# Shaping a nanobody against a phage head-tail joining protein

The target was a phage head-tail joining protein, one of the components that connect a bacteriophage's capsid to its tail.

Target sequence: MFDTRIEILEYRQMRDEYNDRTQELMRVAVCYAQRTESGGRENLYAGRIVHENEVVYTIRYREGLRAGMIVNDGGAQHRITSIHAEGRRWRLHLKTMKSDAES

Starting nanobody (VHH): EVQLLESGGGEVQPGGSLRLSCAASGFTVSSYSMSWYRQAPGKQREWVSEITRSGGTLYAESVKGRFTISRDNAKNTLYLQMSSLRAEDTAVYYCAKGGVRKGGIITLHWGQGTLVTVKP

The two are predicted to dock like this:
Amino acid sequence: MFDTRIEILEYRQMRDEYNDRTQELMRVAVCYAQRTESGGRENLYAGRIVHENEVVYTIRYREGLRAGMIVNDGGAQHRITSIHAEGRRWRLHLKTMKSDAES
Amino acid sequence: EVQLLESGGGEVQPGGSLRLSCAASGFTVSSYSMSWYRQAPGKQREWVSEITRSGGTLYAESVKGRFTISRDNAKNTLYLQMSSLRAEDTAVYYCAKGGVRKGGIITLHWGQGTLVTVKP
Repeated sequence: MFDTRIEILEYRQMRDEYNDRTQELMRVAVCYAQRTESGGRENLYAGRIVHENEVVYTIRYREGLRAGMIVNDGGAQHRITSIHAEGRRWRLHLKTMKSDAES
Repeated sequence: EVQLLESGGGEVQPGGSLRLSCAASGFTVSSYSMSWYRQAPGKQREWVSEITRSGGTLYAESVKGRFTISRDNAKNTLYLQMSSLRAEDTAVYYCAKGGVRKGGIITLHWGQGTLVTVKP
């Protein structure tokens, strides 16, 4: 069920060796997730084709995750847009969209 | 030298609108992902929105449907159109250039910020 190893990353304020502030991409968690794609959907509303590229990562409950954190899935980066709990402290569903936050 | 200069902040009534601008120099905005972040007093900086290099847009759920990120490549400028503003949107808003690898570490560059105050 939870067969996808992911890293969860966040830009955090750090200080370098000169005590100057930097914003560095830090790994805040490593977990196993169930990966669910809803990408590639076509929506023909008003005669337009709209593609949604959403991936949901379901993990065991943990504290400290926020929208804007980045999921690294085998080198592919996905920005967490929202987090939805299932049950009381059982599971989290991380709704994500494809991102290129790393250049 | 990379520079990001935010502007367009100010005071606004609840339900009002503002457009924030971020004038960039030293790099081409379309060559990087660009983001808006915000920080309320006493709180952690939080991600608001991203526009990818290909032009895809991403939003935190708290602002989706109310805020629109865009860019004007001819002016090398990033925008955040904010509408239906609420008291909880009060914050300093920062424009950020996507992460750049330096010595195995990925770092974010950002500007000095512009203050948005939504009156109670």

Numbering runs sequentially along each chain, not by an antibody scheme. The site on the target combined strands, bearing Y11, Q23 to L25 and R79 to S82, with loops bearing R66 and the acidic D100 and E102.

Every structure and outcome here reflects how a structure prediction model saw the interface, and none was measured. Each mutant was made from the baseline, meaning the best design so far, and compared with it.

## 1. G99->T and K102->R

With G99->T and K102->R in CDR3, the nanobody was far less likely to bind, by the model. Its G99 backbone had hydrogen-bonded to target A101 and S103, while its K102 had no lasting contact. The mutant could not be placed reliably, and this pair alone could not show which swap was responsible.

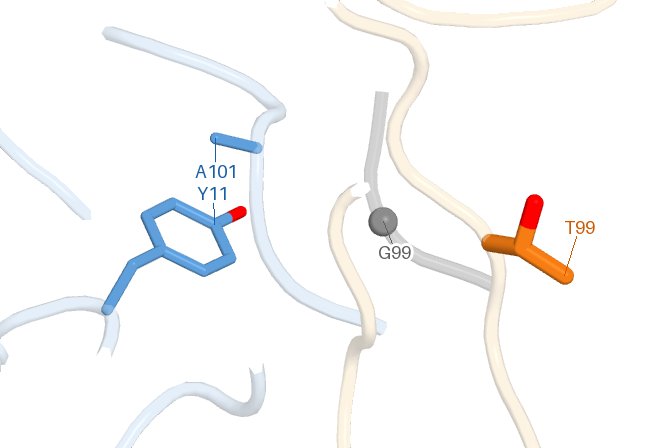
G99->T, with the old residue in gray, the new in orange, and target Y11 and A101 in blue. Only one of the repeated predictions is pictured each time, with dashes for its possible hydrogen bonds; some don't hold up in repeat predictions, and the text doesn't count them.

## 2. S35->D

The CDR1 swap S35->D made predicted binding far less likely. Serine had only grazed target R79. Aspartate might seem a natural partner for arginine, but no dependable pose emerged, perhaps because burying a charge here cost more than pairing could repay.

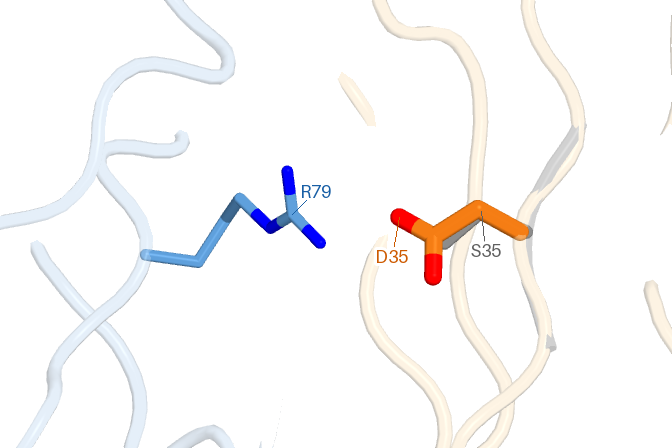
S35->D laid onto the baseline's pose, beside target R79.

## 3. E50->D and R101->Y

The model rated a mutant carrying E50->D in CDR2 and R101->Y in CDR3 much less likely to bind. Binder E50 had formed a salt bridge with target R79 and a hydrogen bond with S99, while binder R101 paired with target E102. The pose became uncertain. Shortening the acid and removing the positive charge could each have broken a bridge, but their effects were not separated.

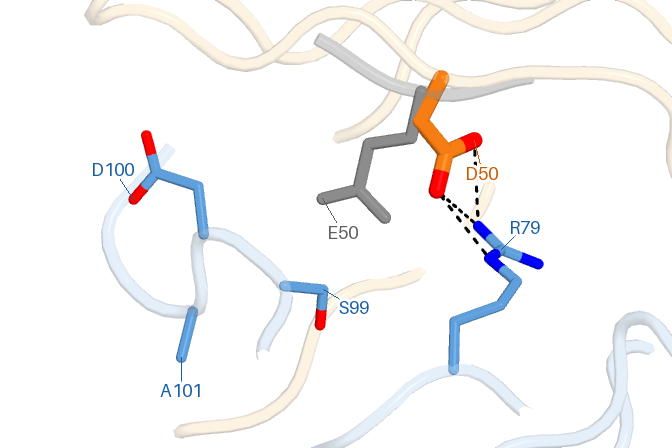
E50->D with target R79, S99, D100 and A101.

## 4. G98->L

After G98->L in CDR3, computed binding was far less likely. Glycine had just brushed target A101, and the mutant had no clear placement. A branched, purely hydrophobic side chain may have suited these largely polar surroundings poorly.

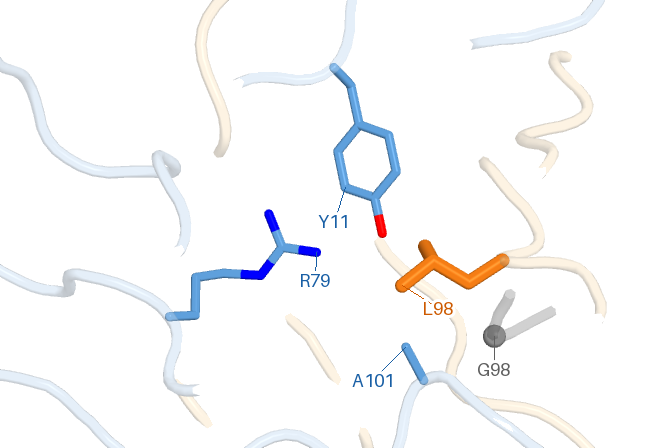
G98->L with target Y11, R79 and A101.

## 5. T52->E

T52->E in CDR2 left the nanobody much less likely to bind in the prediction. Threonine had rested against target D100, so glutamate probably brought two negative charges together. There was no trustworthy pose to confirm this.

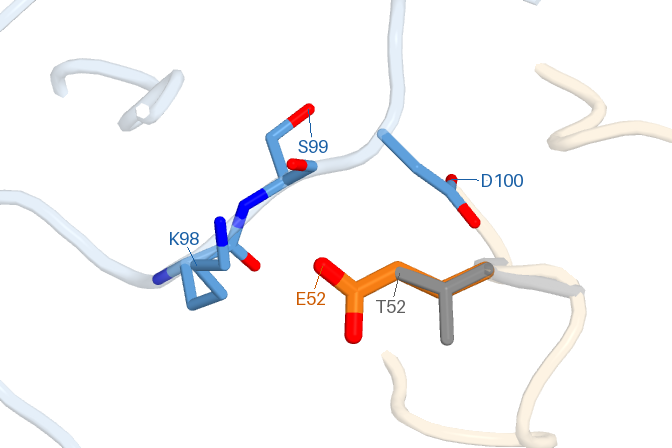
T52->E laid onto the baseline's pose, near target K98, S99 and D100.

## 6. G99->T

On its own, G99->T made binding far less likely, by the model, and left the pose unresolved. This swap was therefore enough to account for mutant 1. Glycine adopts backbone shapes that threonine cannot easily reach, and the bonds to target A101 and S103 may have needed one.

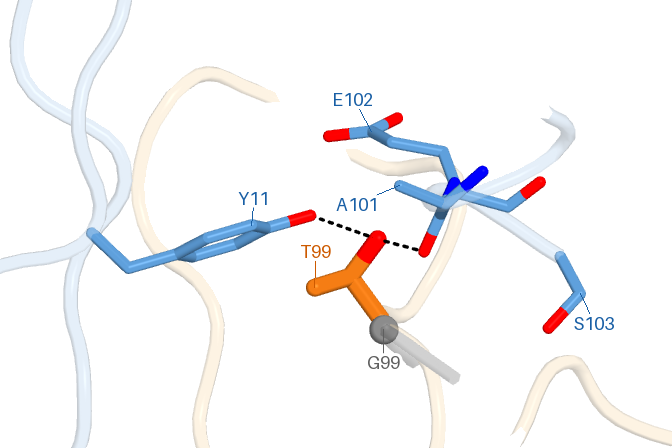
G99->T with target Y11, A101, E102 and S103.

## 7. S35->W

The S35->W mutant was predicted to be less likely to bind. Where serine had skimmed target R79, tryptophan lay against target Y11 and A101. Binder R101 and I106 gained contacts, but hydrogen bonds were lost from binder Y37, R45 and G99 to target R79, R66 and A101, respectively. The ring apparently made room by displacing established contacts.

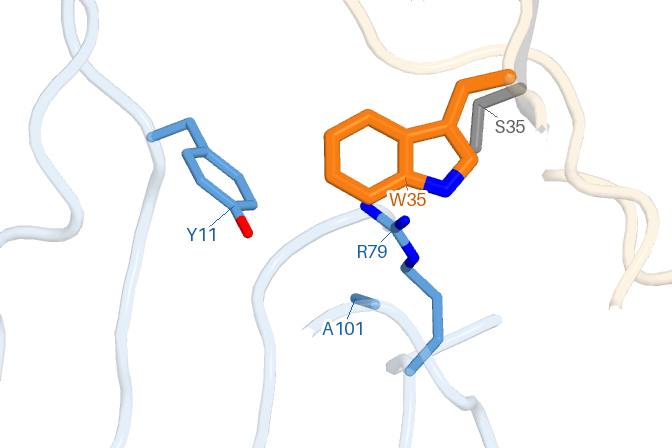
S35->W with target Y11, R79 and A101.

## 8. G99->Y

Swapping G99->Y made modelled binding far less likely. No reliable arrangement replaced glycine's backbone bonds to target A101 and S103. Two quite different side chains had now fared alike, suggesting a need for glycine's small size or flexibility. The starting design was still the baseline.

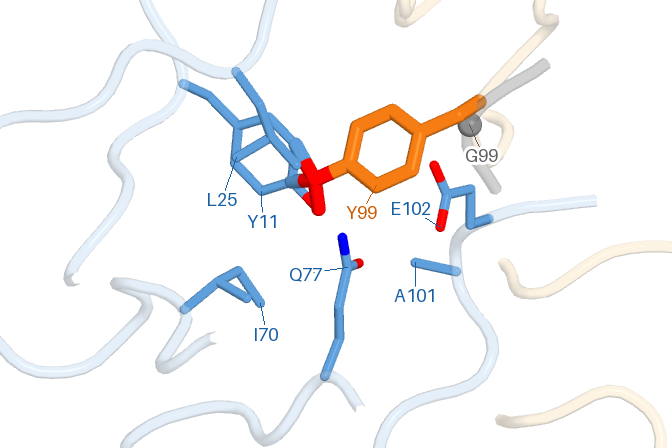
G99->Y with target Y11, L25, I70, Q77, A101 and E102.

## 9. L58->I

With L58->I in CDR2, the nanobody was more likely to bind, by the model, and this mutant became the baseline. Isoleucine kept leucine's packing against target R79 and M97 and also reached S99. Elsewhere, binder R45 gained a hydrogen bond and packing with target Q23. Since the two residues are isomers, the benefit probably came from shape.

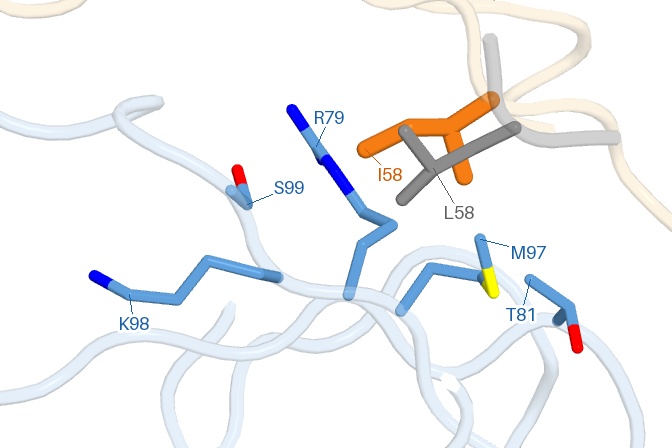
L58->I with target R79, T81, M97, K98 and S99.

## 10. G98->R

G98->R made predicted binding more likely and was carried forward. Glycine had scarcely reached target Y11 and A101. Arginine hydrogen-bonded to target Y11, Q77 and the D100 backbone, and lay against E102. These gains seemed to outweigh the loss of binder R45's packing with target Q23 and binder G99's bond to target A101. Unlike leucine, arginine offered a long, flexible stem ending in hydrogen-bond donors.

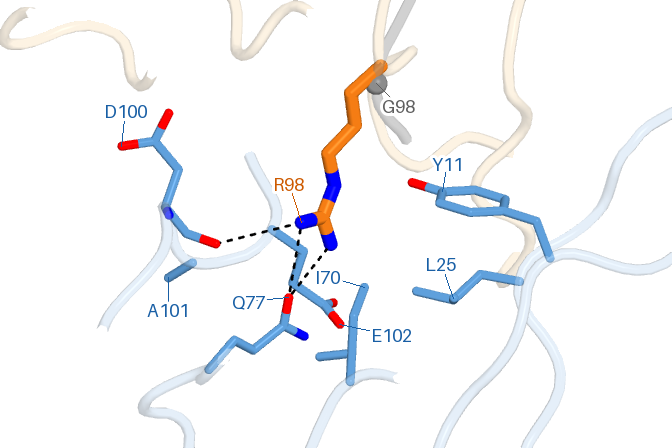
G98->R among target residues including Y11, Q77, D100 and E102.

## 11. L108->F

The model found the CDR3 mutant L108->F far less likely to bind. Phenylalanine still touched target Y11 and Q23 but lacked leucine's backbone hydrogen bond to Q23. Binder I106 lost its backbone bond to target L25, and binder Y37 and R45 lost bonds to target R79 and R66. The ring probably pried CDR3 away from the target strand.

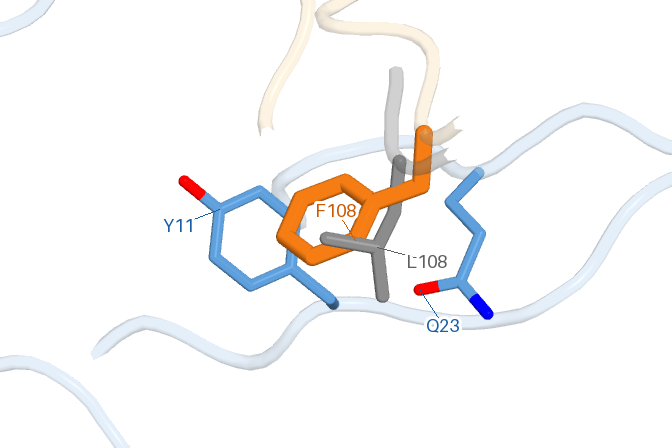
L108->F with target Y11 and Q23.

## 12. I58->V

I58->V made computed binding much less likely. Valine, one carbon smaller, kept contact with target R79 and M97 but not S99. This agreed with mutant 9, although so small a loss hardly explained the size of the drop.

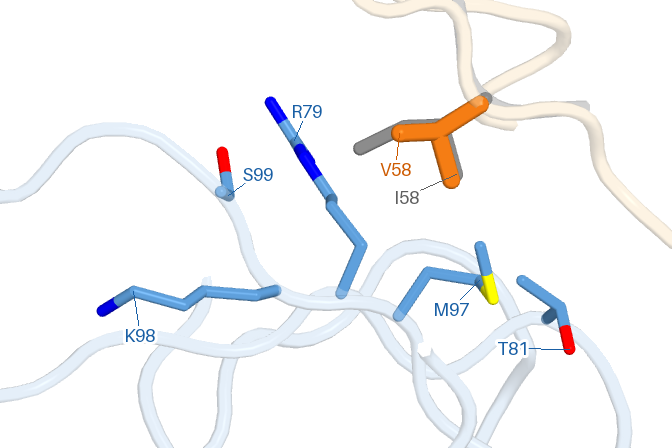
I58->V with target R79, T81, M97, K98 and S99.

## 13. R98->H and L108->M

Together, R98->H and L108->M left the nanobody far less likely to bind, by the model. Histidine sat against target Y11 and A101 without any of arginine's hydrogen bonds. Methionine preserved leucine's packing with target Y11 and Q23 but lost the backbone bond. Either swap, or both, could have caused the decline.

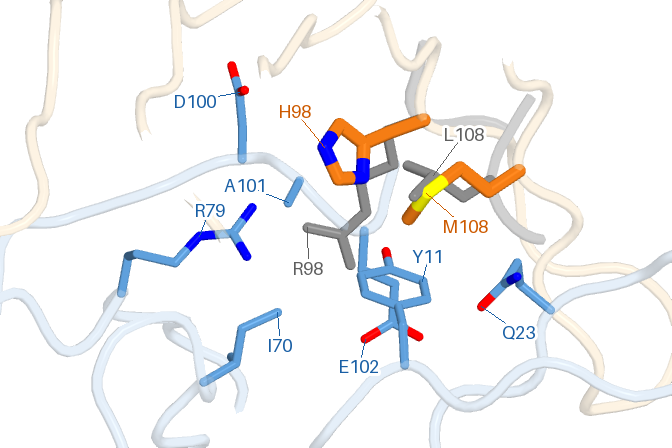
R98->H and L108->M among target residues including Y11, Q23, D100, A101 and E102.

## 14. S33->N and V100->W

Combining S33->N in CDR1 with V100->W in CDR3 made modelled binding more likely, and both swaps entered the baseline. Serine had merely rested against target D100, whereas asparagine hydrogen-bonded to its backbone and engaged target E102 through packing and a backbone hydrogen bond. Valine had made no consistent contact, but tryptophan lay against E102.

Binder T52 and S54 also gained hydrogen bonds to target D100, and binder R53 to target A101. In exchange, binder R98 lost its bond to D100, and binder I58 its contact with target S99. Binder E50 no longer sat near the like charge of D100. The acidic loop seemed better accommodated overall, though neither swap could be credited alone.

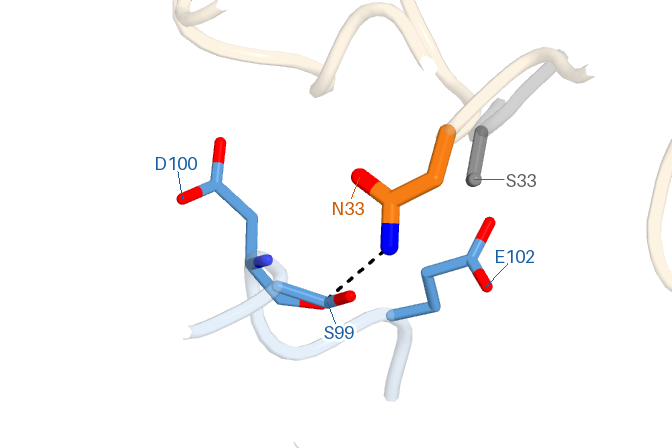
S33->N with target S99, D100 and E102.

## 15. L108->W

Predicted binding became far less likely with L108->W. Leucine had touched target Y11 and bonded to the Q23 backbone, while tryptophan touched both without that bond. Binder W100 also lost contact with target E102, and binder R101 lost a salt bridge to target E24. Extra bulk again appeared to disturb backbone pairing.

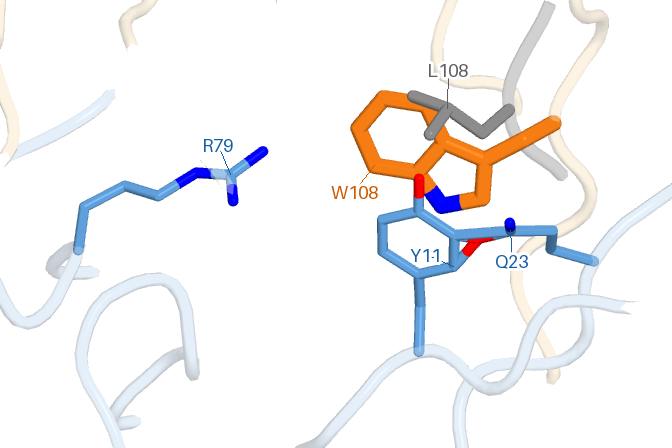
L108->W with target Y11, Q23 and R79.

## 16. L108->G

The L108->G mutant was less likely to bind, by the model. Glycine kept the backbone bond to target Q23 but gave up packing with Y11. Despite some new packing elsewhere, binder N33 lost its hold on target E102, and binder Q44 its bond to target R66. The drop was milder than with aromatic rings, suggesting that the backbone bond mattered more than side-chain packing.

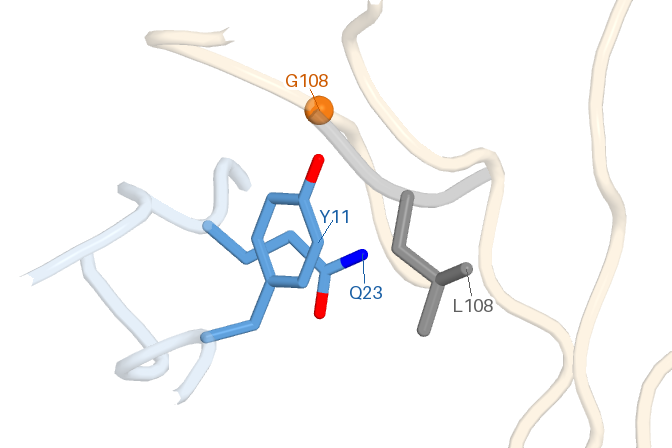
L108->G with target Y11 and Q23.

## 17. N33->R

With N33->R, computed binding was far less likely. Asparagine had bonded to target D100 and E102, but the mutant had no well-defined pose. Although its charge matched the loop, arginine was probably too long for a spot that had accepted serine and asparagine.

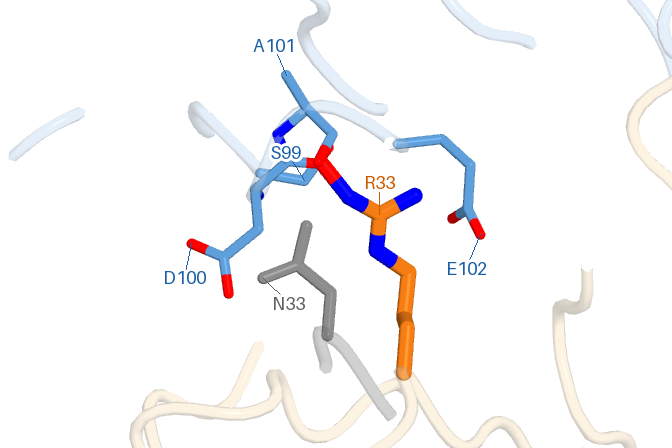
N33->R with target S99, D100, A101 and E102.

## What this target wants from a binder

The best design was mutant 14, which carried S33->N, L58->I, G98->R and V100->W. By the model, it was far more likely to bind than the start, and its interface was predicted with confidence.

Final sequence: EVQLLESGGGEVQPGGSLRLSCAASGFTVSSYNMSWYRQAPGKQREWVSEITRSGGTIYAESVKGRFTISRDNAKNTLYLQMSSLRAEDTAVYYCAKRGWRKGGIITLHWGQGTLVTVKP

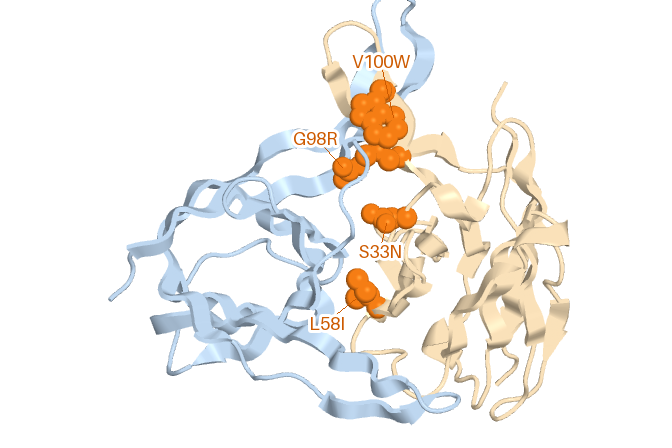
The final complex, with the target in pale blue, the binder in pale orange and side chains changed from the start as orange spheres.

Around the target's acidic loop, the predictions favored hydrogen-bonding groups of suitable length. In the binder, these were a compact N33, a neutral T52 and a long R98, which in the final design paired with target E102 while bonding to Y11 and Q77. Binder W100 added aromatic packing, although it was tested only alongside N33.

Target R79 was held by polar binder residues S35, Y37 and E50, with packing from W47 and I58, where isoleucine outranked both leucine and valine. Along the target's Q23 to L25 strand, the predictions favored backbone pairing through binder I106 and L108, with leucine fitting against target Y11 while preserving that pairing.

The predictions argued against replacing binder G99, placing acids at 35 or 52, putting long or bulky residues at 33 or 35, using leucine at 98, or choosing aromatic rings or glycine at 108. Neither extra bulk nor a complementary charge was enough by itself to make predicted binding more likely.